Shaping a nanobody against an ABM domain

We start with a nanobody whose CDR3 loop lies between the helices and strands of its target, an ABM domain-containing protein from Actinomycetota. The structures and binding effects here are all computed, and none has been tested by experiment.

Target, possibly one domain of the protein: MFMDKVTTTRDAAEDVWRESRLLDDPPDSLLALLSWEEDGQVTTVSVWESAADRGQVAADRMLPLFERGVLGERHGSPHPVETVRIYLRP

Starting nanobody: EVQLVESGGGQVETGGSLRLSCQASGSISNIDFMAWFRQRPGKEREFVATIVIATGRTTYGSSVKGRFTISRDNAKSTVYLQMNSLKPEDTAVYYCYADQFFYNSWGQGTQVTVSS

Computed backbone of the complex, before any changes:
């Protein structure tokens, strides 16, 4: 499993979610997406089957948007993640 | 955070070749794709080439397809842009780019000048 944790502005996070269609058409490799707002910023945690799987989704969805100029600079404060453990109740 | 350092720029005659390098450092394990962009004098920054880190899949801008090749060396955390059959129109500052889905990073650029 691969987990990414990042803090951005609300608008930046919503632009990514909308344009990548993560919520409207979640890829099978996206296991969980959590997002919350605090102190005027949004923190998003996404959990993926692997970093390679996220890379494939980025190639399919984010690269074409960036090539066309639909998504521009995205500034974020990534948080280090050393160990990932997930428990999901059946 | 990812830091990107470009090198290999310089001056070359029309028809010549150059190879650009971009070395990534820092939080590089989660880079989805890397790319080259360029900014020609008086123009907006434009897409040149990209490579998906996990798969090695590549895509090229129409003005450079067939002349430029992007590649990578995972052991060195480096991507390359091999530029062949250079034209004066390829004169630009070339920028390395890394995309990590919710955020991205740019290098400071390297100048390529193609003389007639």
């Amino acid at each position: 499993m691969f987990m990414d944790k990042v803090t951005t502005t609300r608008d930046a996070a919503e632009d990514v979610w909308r344009e990548s269609r993560l919520l409207d058409d979640p890829p099978d490799s996206l296991l969980a997406l959590l997002s919350w707002e605090e102190d005027g910023q949004v923190t998003t945690v996404s959990v993926w089957e692997s970093a390679a799987d996220r890379g494939q989704v980025a190639a399919d969805r984010m690269l074409p948007l960036f090539e066309r100029g639909v998504l521009g600079e995205r500034h974020g404060s990534p948080h280090p993640v050393e160990t990932v453990r997930i428990y999901l109740r059946p | 955070e990812v830091q990107l350092v470009e090198s290999g720029g310089g001056q070359v005659e029309t028809g010549g070749s150059l190879r650009l390098s971009c070395q990534a450092s820092g939080s590089i394990s989660n880079i989805d794709f890397m790319a080259w962009f360029r900014q020609r004098p008086g123009k907006e920054r434009e897409f040149v080439a990209t490579i998906v880190i996990a798969t090695g899949r590549t895509t090229y801008g129409s003005s450079v397809k067939g002349r430029f090749t992007i590649s990578r060396d995972n052991a060195k955390s480096t991507v390359y842009l091999q530029m062949n059959s250079l034209k004066p129109e390829d004169t630009a500052v070339y920028y390395c780019y890394a995309d990590q889905f919710f955020y991205n990073s740019w290098g400071q650029g390297t100048q390529v000048t193609v003389s007639s």

Numbering is sequential along each chain, without an antibody scheme. The binder's CDR3 sets Phe101, Phe102 and Tyr103 against the target, with Asp99 and Asn104 beside target Arg74. CDR1, CDR2 and the framework line the helical stretch from target Ala52 to Glu67.

1. Under the Thr59Ala + Asn104Tyr variant, interaction with the target is predicted to be strongly disfavoured. Binder position 59 makes no steady contact either way. In CDR3, Tyr104 still meets target Glu73 and Arg74, but loses asparagine's hydrogen bond to target Gly72 and its backbone pairing with Arg74. The ring may be too bulky here, though the mutations are not separated.

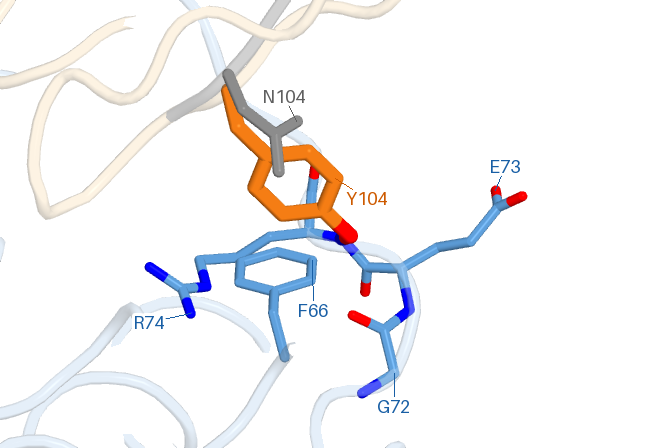
Asn104Tyr beside target Gly72, Glu73 and Arg74, with the old side chain gray, the new one orange and the target's residues blue. Dashes in these pictures mark polar contacts in a single prediction; the text counts only contacts that most of the models share.

2. Were the binder to take on Phe33Asp + Phe102Tyr, the expected result would be a large loss of binding. The variant cannot be placed reliably. Beforehand, binder Phe33 rests on target Ala58 and Leu63, and Phe102 on target Val6, Val16, Trp17 and Thr44. A charge would plausibly suit the first, nonpolar patch poorly, but either mutation could contribute.

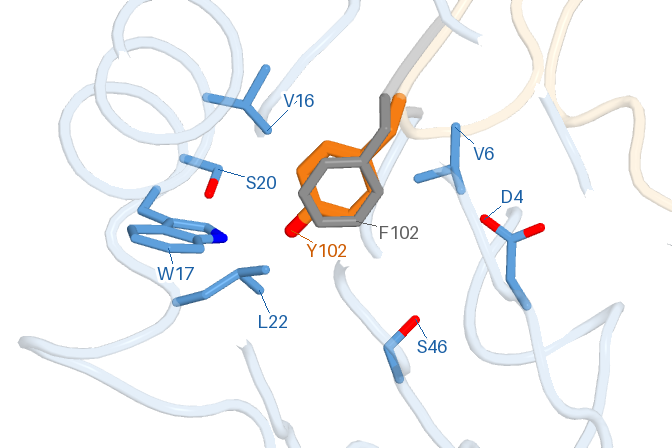
Phe102Tyr, laid onto the earlier design's pose, near target Val6, Val16 and Trp17.

3. The Tyr97Asp variant's predicted binding outperforms the best design so far, and we keep it. At the base of CDR3, aspartate still touches target Phe66 but gives up tyrosine's hydrogen bond to target Arg74. Meanwhile, binder Phe33 reaches target Phe66, and Thr59 reaches target Glu67. Perhaps a smaller side chain lets the surfaces settle together; the contacts at 97 alone do not explain the gain.

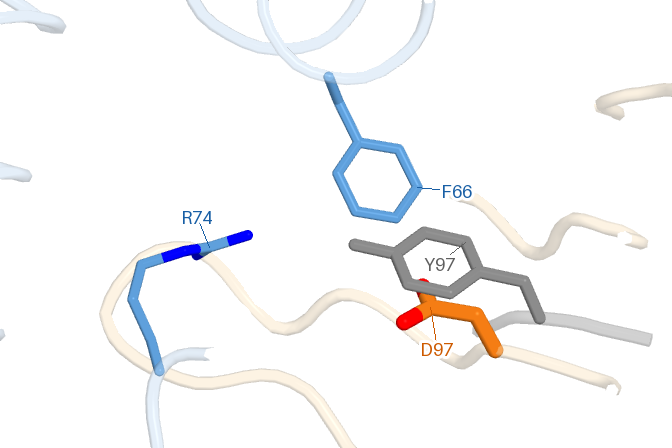
Tyr97Asp with target Phe66 and Arg74.

4. For the Phe102Asn variant, predicted affinity falls relative to the best design so far. The binder's ring lies against target Val6, Val16, Leu22 and Thr44, and asparagine retains only Val6. A short, polar side chain probably leaves this largely hydrophobic pocket underfilled.

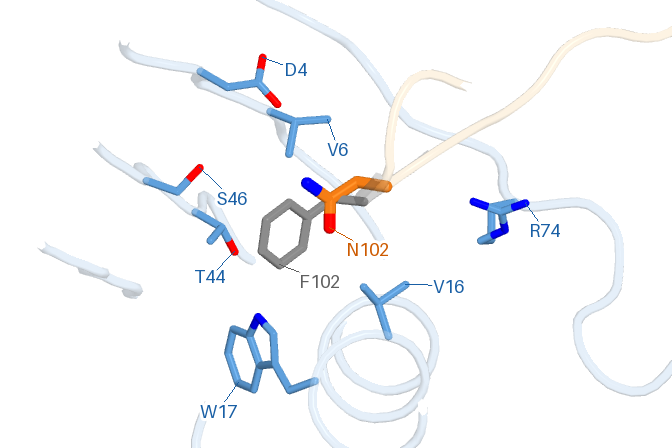
Phe102Asn among target Val6, Val16, Trp17 and Thr44.

5. If Asp32Thr + Phe101Ile were made, binding would probably be compromised. In CDR1, threonine keeps aspartate's packing but cannot form its salt bridge to target Arg54. In CDR3, isoleucine holds target Trp48, Ala58 and Met62 but no longer reaches Val16, Ser20, Leu22, Arg54 or Val57. Either the lost charge or the lost bulk could be responsible.

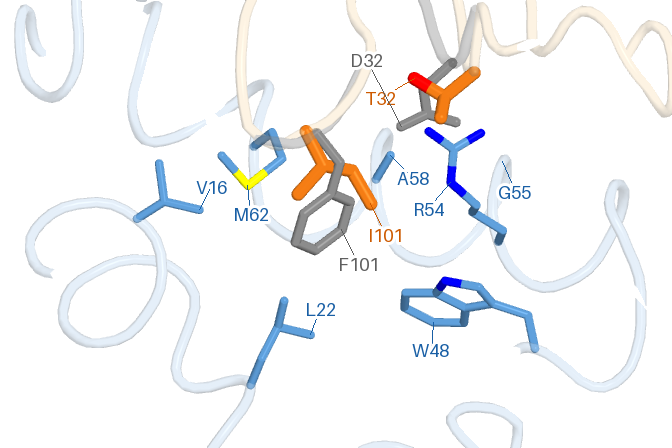
Asp32Thr and Phe101Ile with target Trp48, Arg54, Ala58 and Met62.

6. Under the Asn30Ser + Phe102Tyr variant, the modelled interaction is favoured, and both mutations go forward. Ser30 in CDR1 makes the same contacts as asparagine. Tyr102 leaves target Leu22 and Thr44 but stays on Val6 and Val16, packs against and hydrogen-bonds to target Trp17, and pairs its backbone with target Gly76. A ring with a polar tip seems to suit this pocket, although the credit cannot be divided. In hindsight, Phe33Asp is the likelier problem in variant 2.

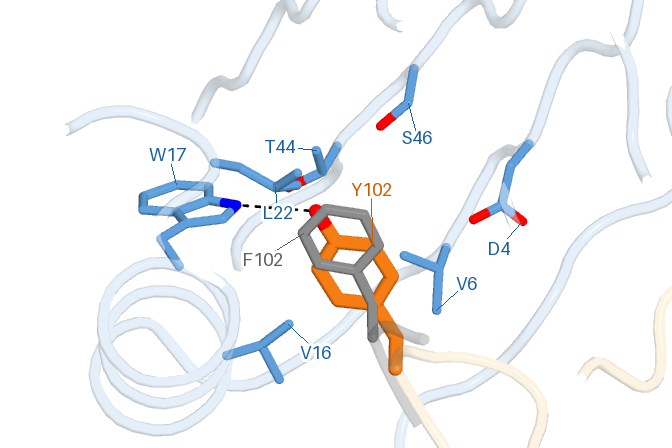
Phe102Tyr near target Val6, Val16 and Trp17.

7. Were the binder to take on Ile31Leu + Val52Ile + Arg57Ser, we would expect an improvement in binding, so all three are carried forward. Binder position 31 has no lasting contact before or after. In CDR2, Val52 touches just target Ala59, while the longer isoleucine also covers Gly55 and Gln56. Ser57 gives up arginine's salt bridge to target Asp60 and its hydrogen bond to Ala59. Binder Phe33 also gains target Ala59 and Met62, though it leaves Phe66. Broader packing along the helix may outweigh the lost polar contacts.

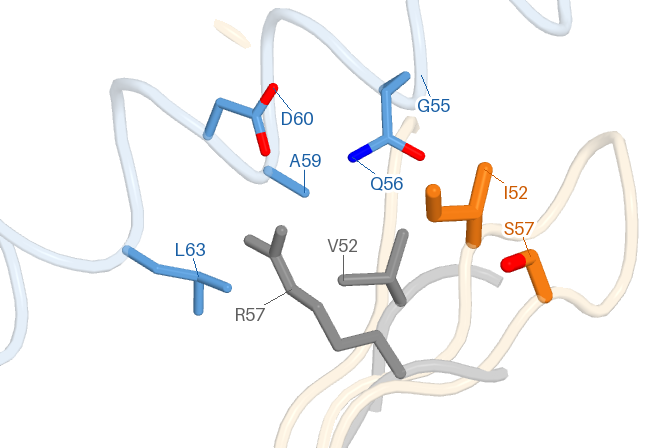
Val52Ile and Arg57Ser along target Gly55, Gln56, Ala59 and Asp60.

8. The Asp99Leu variant's computed binding falls far short of the best design so far. This CDR3 aspartate forms a salt bridge with target Arg74, which leucine trades for contact with target Phe66. The binder's framework Arg45 also loses its hold on that phenylalanine. The charge pair appears to be worth much more than the new hydrophobic contact.

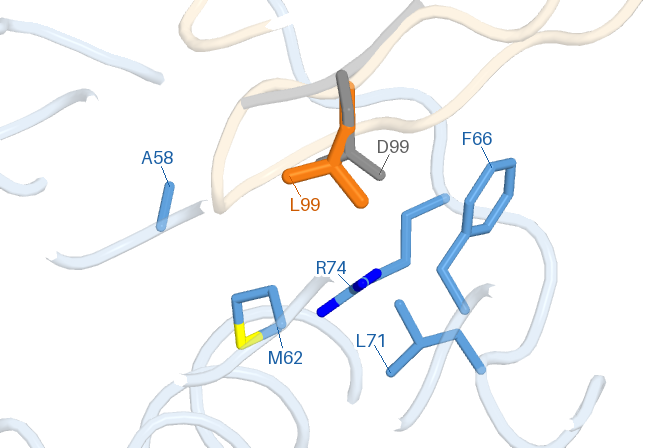
Asp99Leu near target Phe66 and Arg74.

9. For the Asp32Phe + Asp97Tyr variant, predicted affinity drops sharply. Binder Phe32 touches target Arg54 and Ala58, but the salt bridge to Arg54 is gone. Tyr97 regains its hydrogen bond to target Arg74, while the framework loses contacts with target Phe66 and Glu67. This pair removes a charge interaction and undoes an earlier gain, so both mutations may cost something.

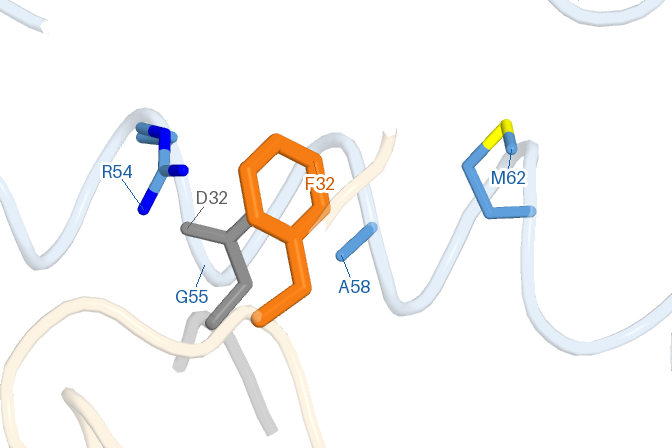
Asp32Phe beside target Arg54, Gly55 and Ala58.

10. If Ile52Asp + Gln100Ala + Tyr103Asp were made, binding would probably be severely compromised. No dependable model of the complex emerges. In the best design so far, binder Ile52 covers the helix at target Gly55, Gln56 and Ala59, Gln100 bonds through its backbone to target Arg74, and Tyr103 rests on target His75. Swapping packing side chains for short, charged ones is a plausible cause, but no mutation is isolated.

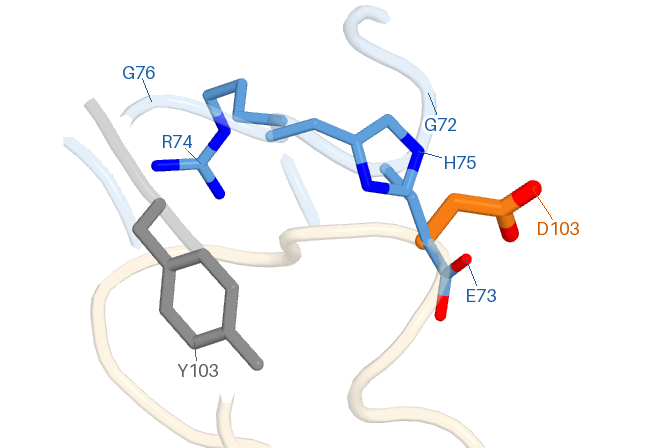
Tyr103Asp, laid onto the earlier design's pose, near target Glu73, Arg74 and His75.

11. Under the Phe33Tyr + Asp97Ala variant, interaction is predicted to be heavily disfavoured. Its position on the target is uncertain, so we reason from the old contacts. Binder Phe33 sits on target Ala58, Ala59, Met62 and Leu63, a nonpolar surface that may accept a hydroxyl as poorly as a charge. But alanine also replaces the aspartate touching target Phe66, and that could matter as well.

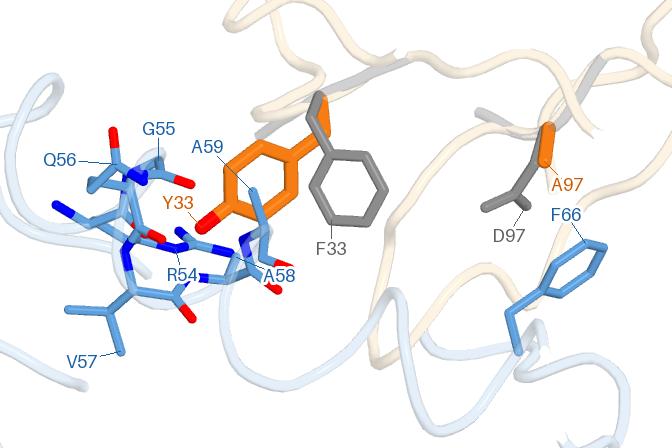
Phe33Tyr and Asp97Ala, laid onto the earlier design's pose, with target Ala58, Ala59 and Phe66.

12. Were the binder to take on Ala54Thr + Tyr103Asn, the predicted result would be a major loss of binding. Again, the binder finds no trustworthy placement. Its Ala54, in CDR2, lies against target Ala51 and Ala52, where a branched side chain might be crowded. Asparagine removes the ring that meets target His75. Both variants lacking Tyr103 fare badly, though each carries other mutations.

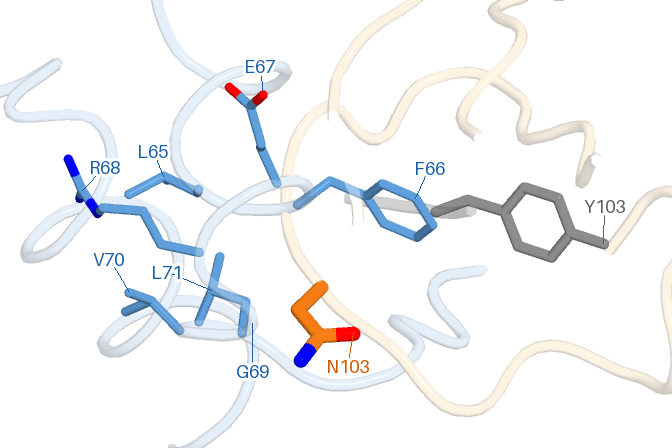
Tyr103Asn, laid onto the earlier design's pose, with the target stretch from Leu65 to Leu71.

13. The Asp32His variant's modelled binding underperforms the best design so far by a wide margin. Histidine still touches target Arg54 and Gly55, and even hydrogen-bonds to the arginine, but loses the salt bridge and the contact with target Ala58. This mutation stands alone, and it suggests that a hydrogen bond cannot replace the negative charge. That also fits the threonine and phenylalanine variants here.

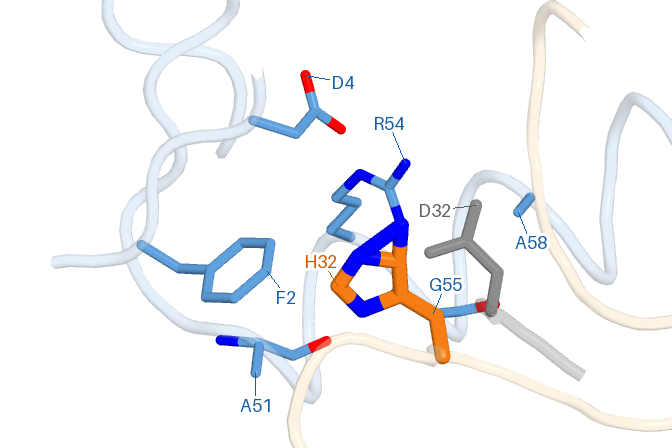
Asp32His beside target Arg54, Gly55 and Ala58.

14. For the Asp32Gln + Gln100Trp variant, expected affinity falls steeply. The modelled arrangement is too uncertain to give new contacts. Glutamine removes the charge facing target Arg54, while tryptophan adds bulk where the binder's backbone bonds to target Arg74. The first fits the pattern at position 32; the effect of the second remains unknown.

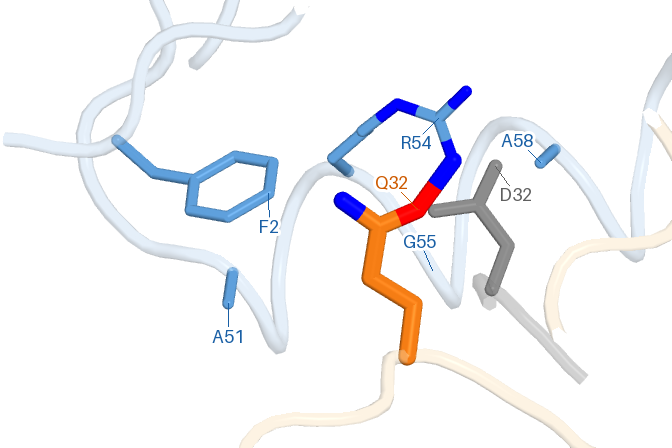
Asp32Gln near target Arg54, Gly55 and Ala58.

15. If Tyr102Phe + Ser105Arg were made, binding would probably be much weaker. The binder shifts on the target. Its Phe102 loses tyrosine's hydrogen bonds to target Trp17 and Gly76 and moves toward target Ser20, Leu22, Val57 and Met62, where binder Phe101 had been. Arg105 only grazes target Glu73, whereas serine made no steady contact. The hydroxyl may help hold CDR3 in place, but earlier designs keep their pose with Phe102, so the arginine may share the responsibility.

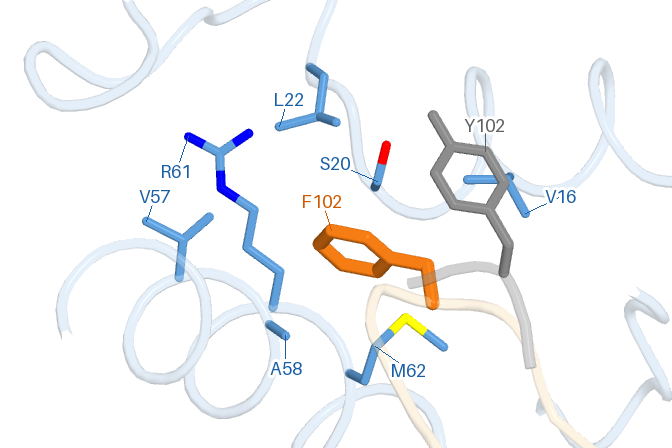
Tyr102Phe among target Val16, Ser20, Leu22, Val57 and Met62.

16. Under the Phe101Val variant, the computed interaction is strongly disfavoured. Valine keeps the backbone hydrogen bond to target Arg74 and still touches Arg54 and Met62, but loses target Ser20, Leu22, Trp48, Val57 and Ala58. As with isoleucine, being hydrophobic seems insufficient: this pocket appears to need the reach of a ring.

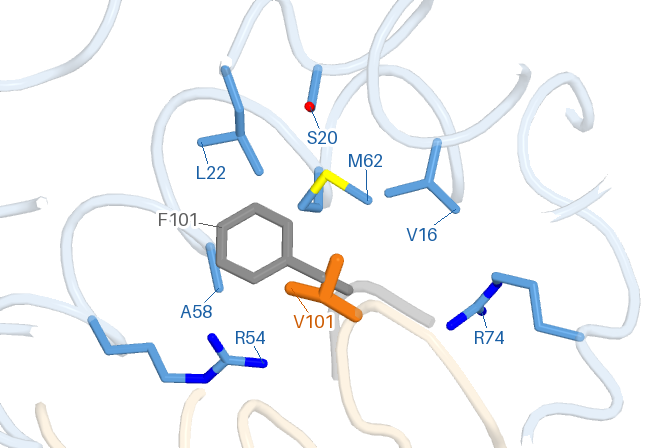
Phe101Val with target Leu22, Arg54, Met62 and Arg74.

The best design overall is variant 7, carrying Asn30Ser + Ile31Leu + Val52Ile + Arg57Ser + Tyr97Asp + Phe102Tyr. It is predicted to bind far better than the starting nanobody, with a confidently modelled interface.

Final nanobody: EVQLVESGGGQVETGGSLRLSCQASGSISSLDFMAWFRQRPGKEREFVATIIIATGSTTYGSSVKGRFTISRDNAKSTVYLQMNSLKPEDTAVYYCDADQFYYNSWGQGTQVTVSS

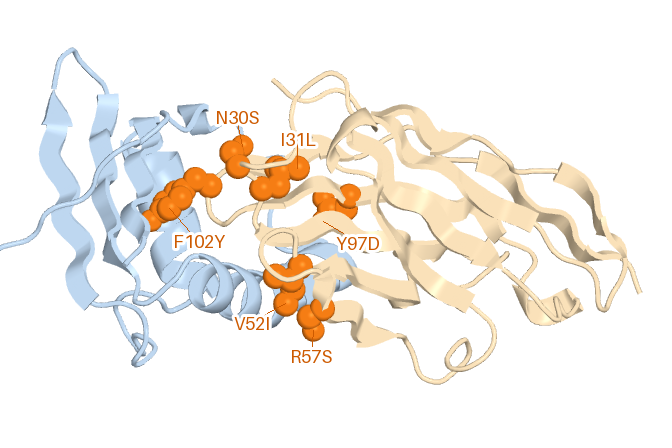
The whole final complex, with the target pale blue, the binder pale orange and the side chains that differ from the start as orange spheres.

So what does this target want? The predictions favor aromatic rings in CDR3: Phe101 filling the pocket around target Leu22, Trp48 and Met62, and Tyr102 lying on target Val6 and Val16 with a hydrogen bond to Trp17. They favor negative charges at binder Asp32 and Asp99, facing target Arg54 and Arg74 respectively, and aspartate over tyrosine at binder position 97.

With less certainty, because these positions change only in combination, they favor nonpolar Phe33 and Ile52 along the target's helix, a small Ala54, a ring at 103 and asparagine at 104 against the target's backbone. The binder's salt bridge to target Asp60 appears dispensable. The changes they argue against are shrinking the rings at binder positions 101 and 102, removing the charge at 32 or 99, and probably adding polar groups at 33 or 52.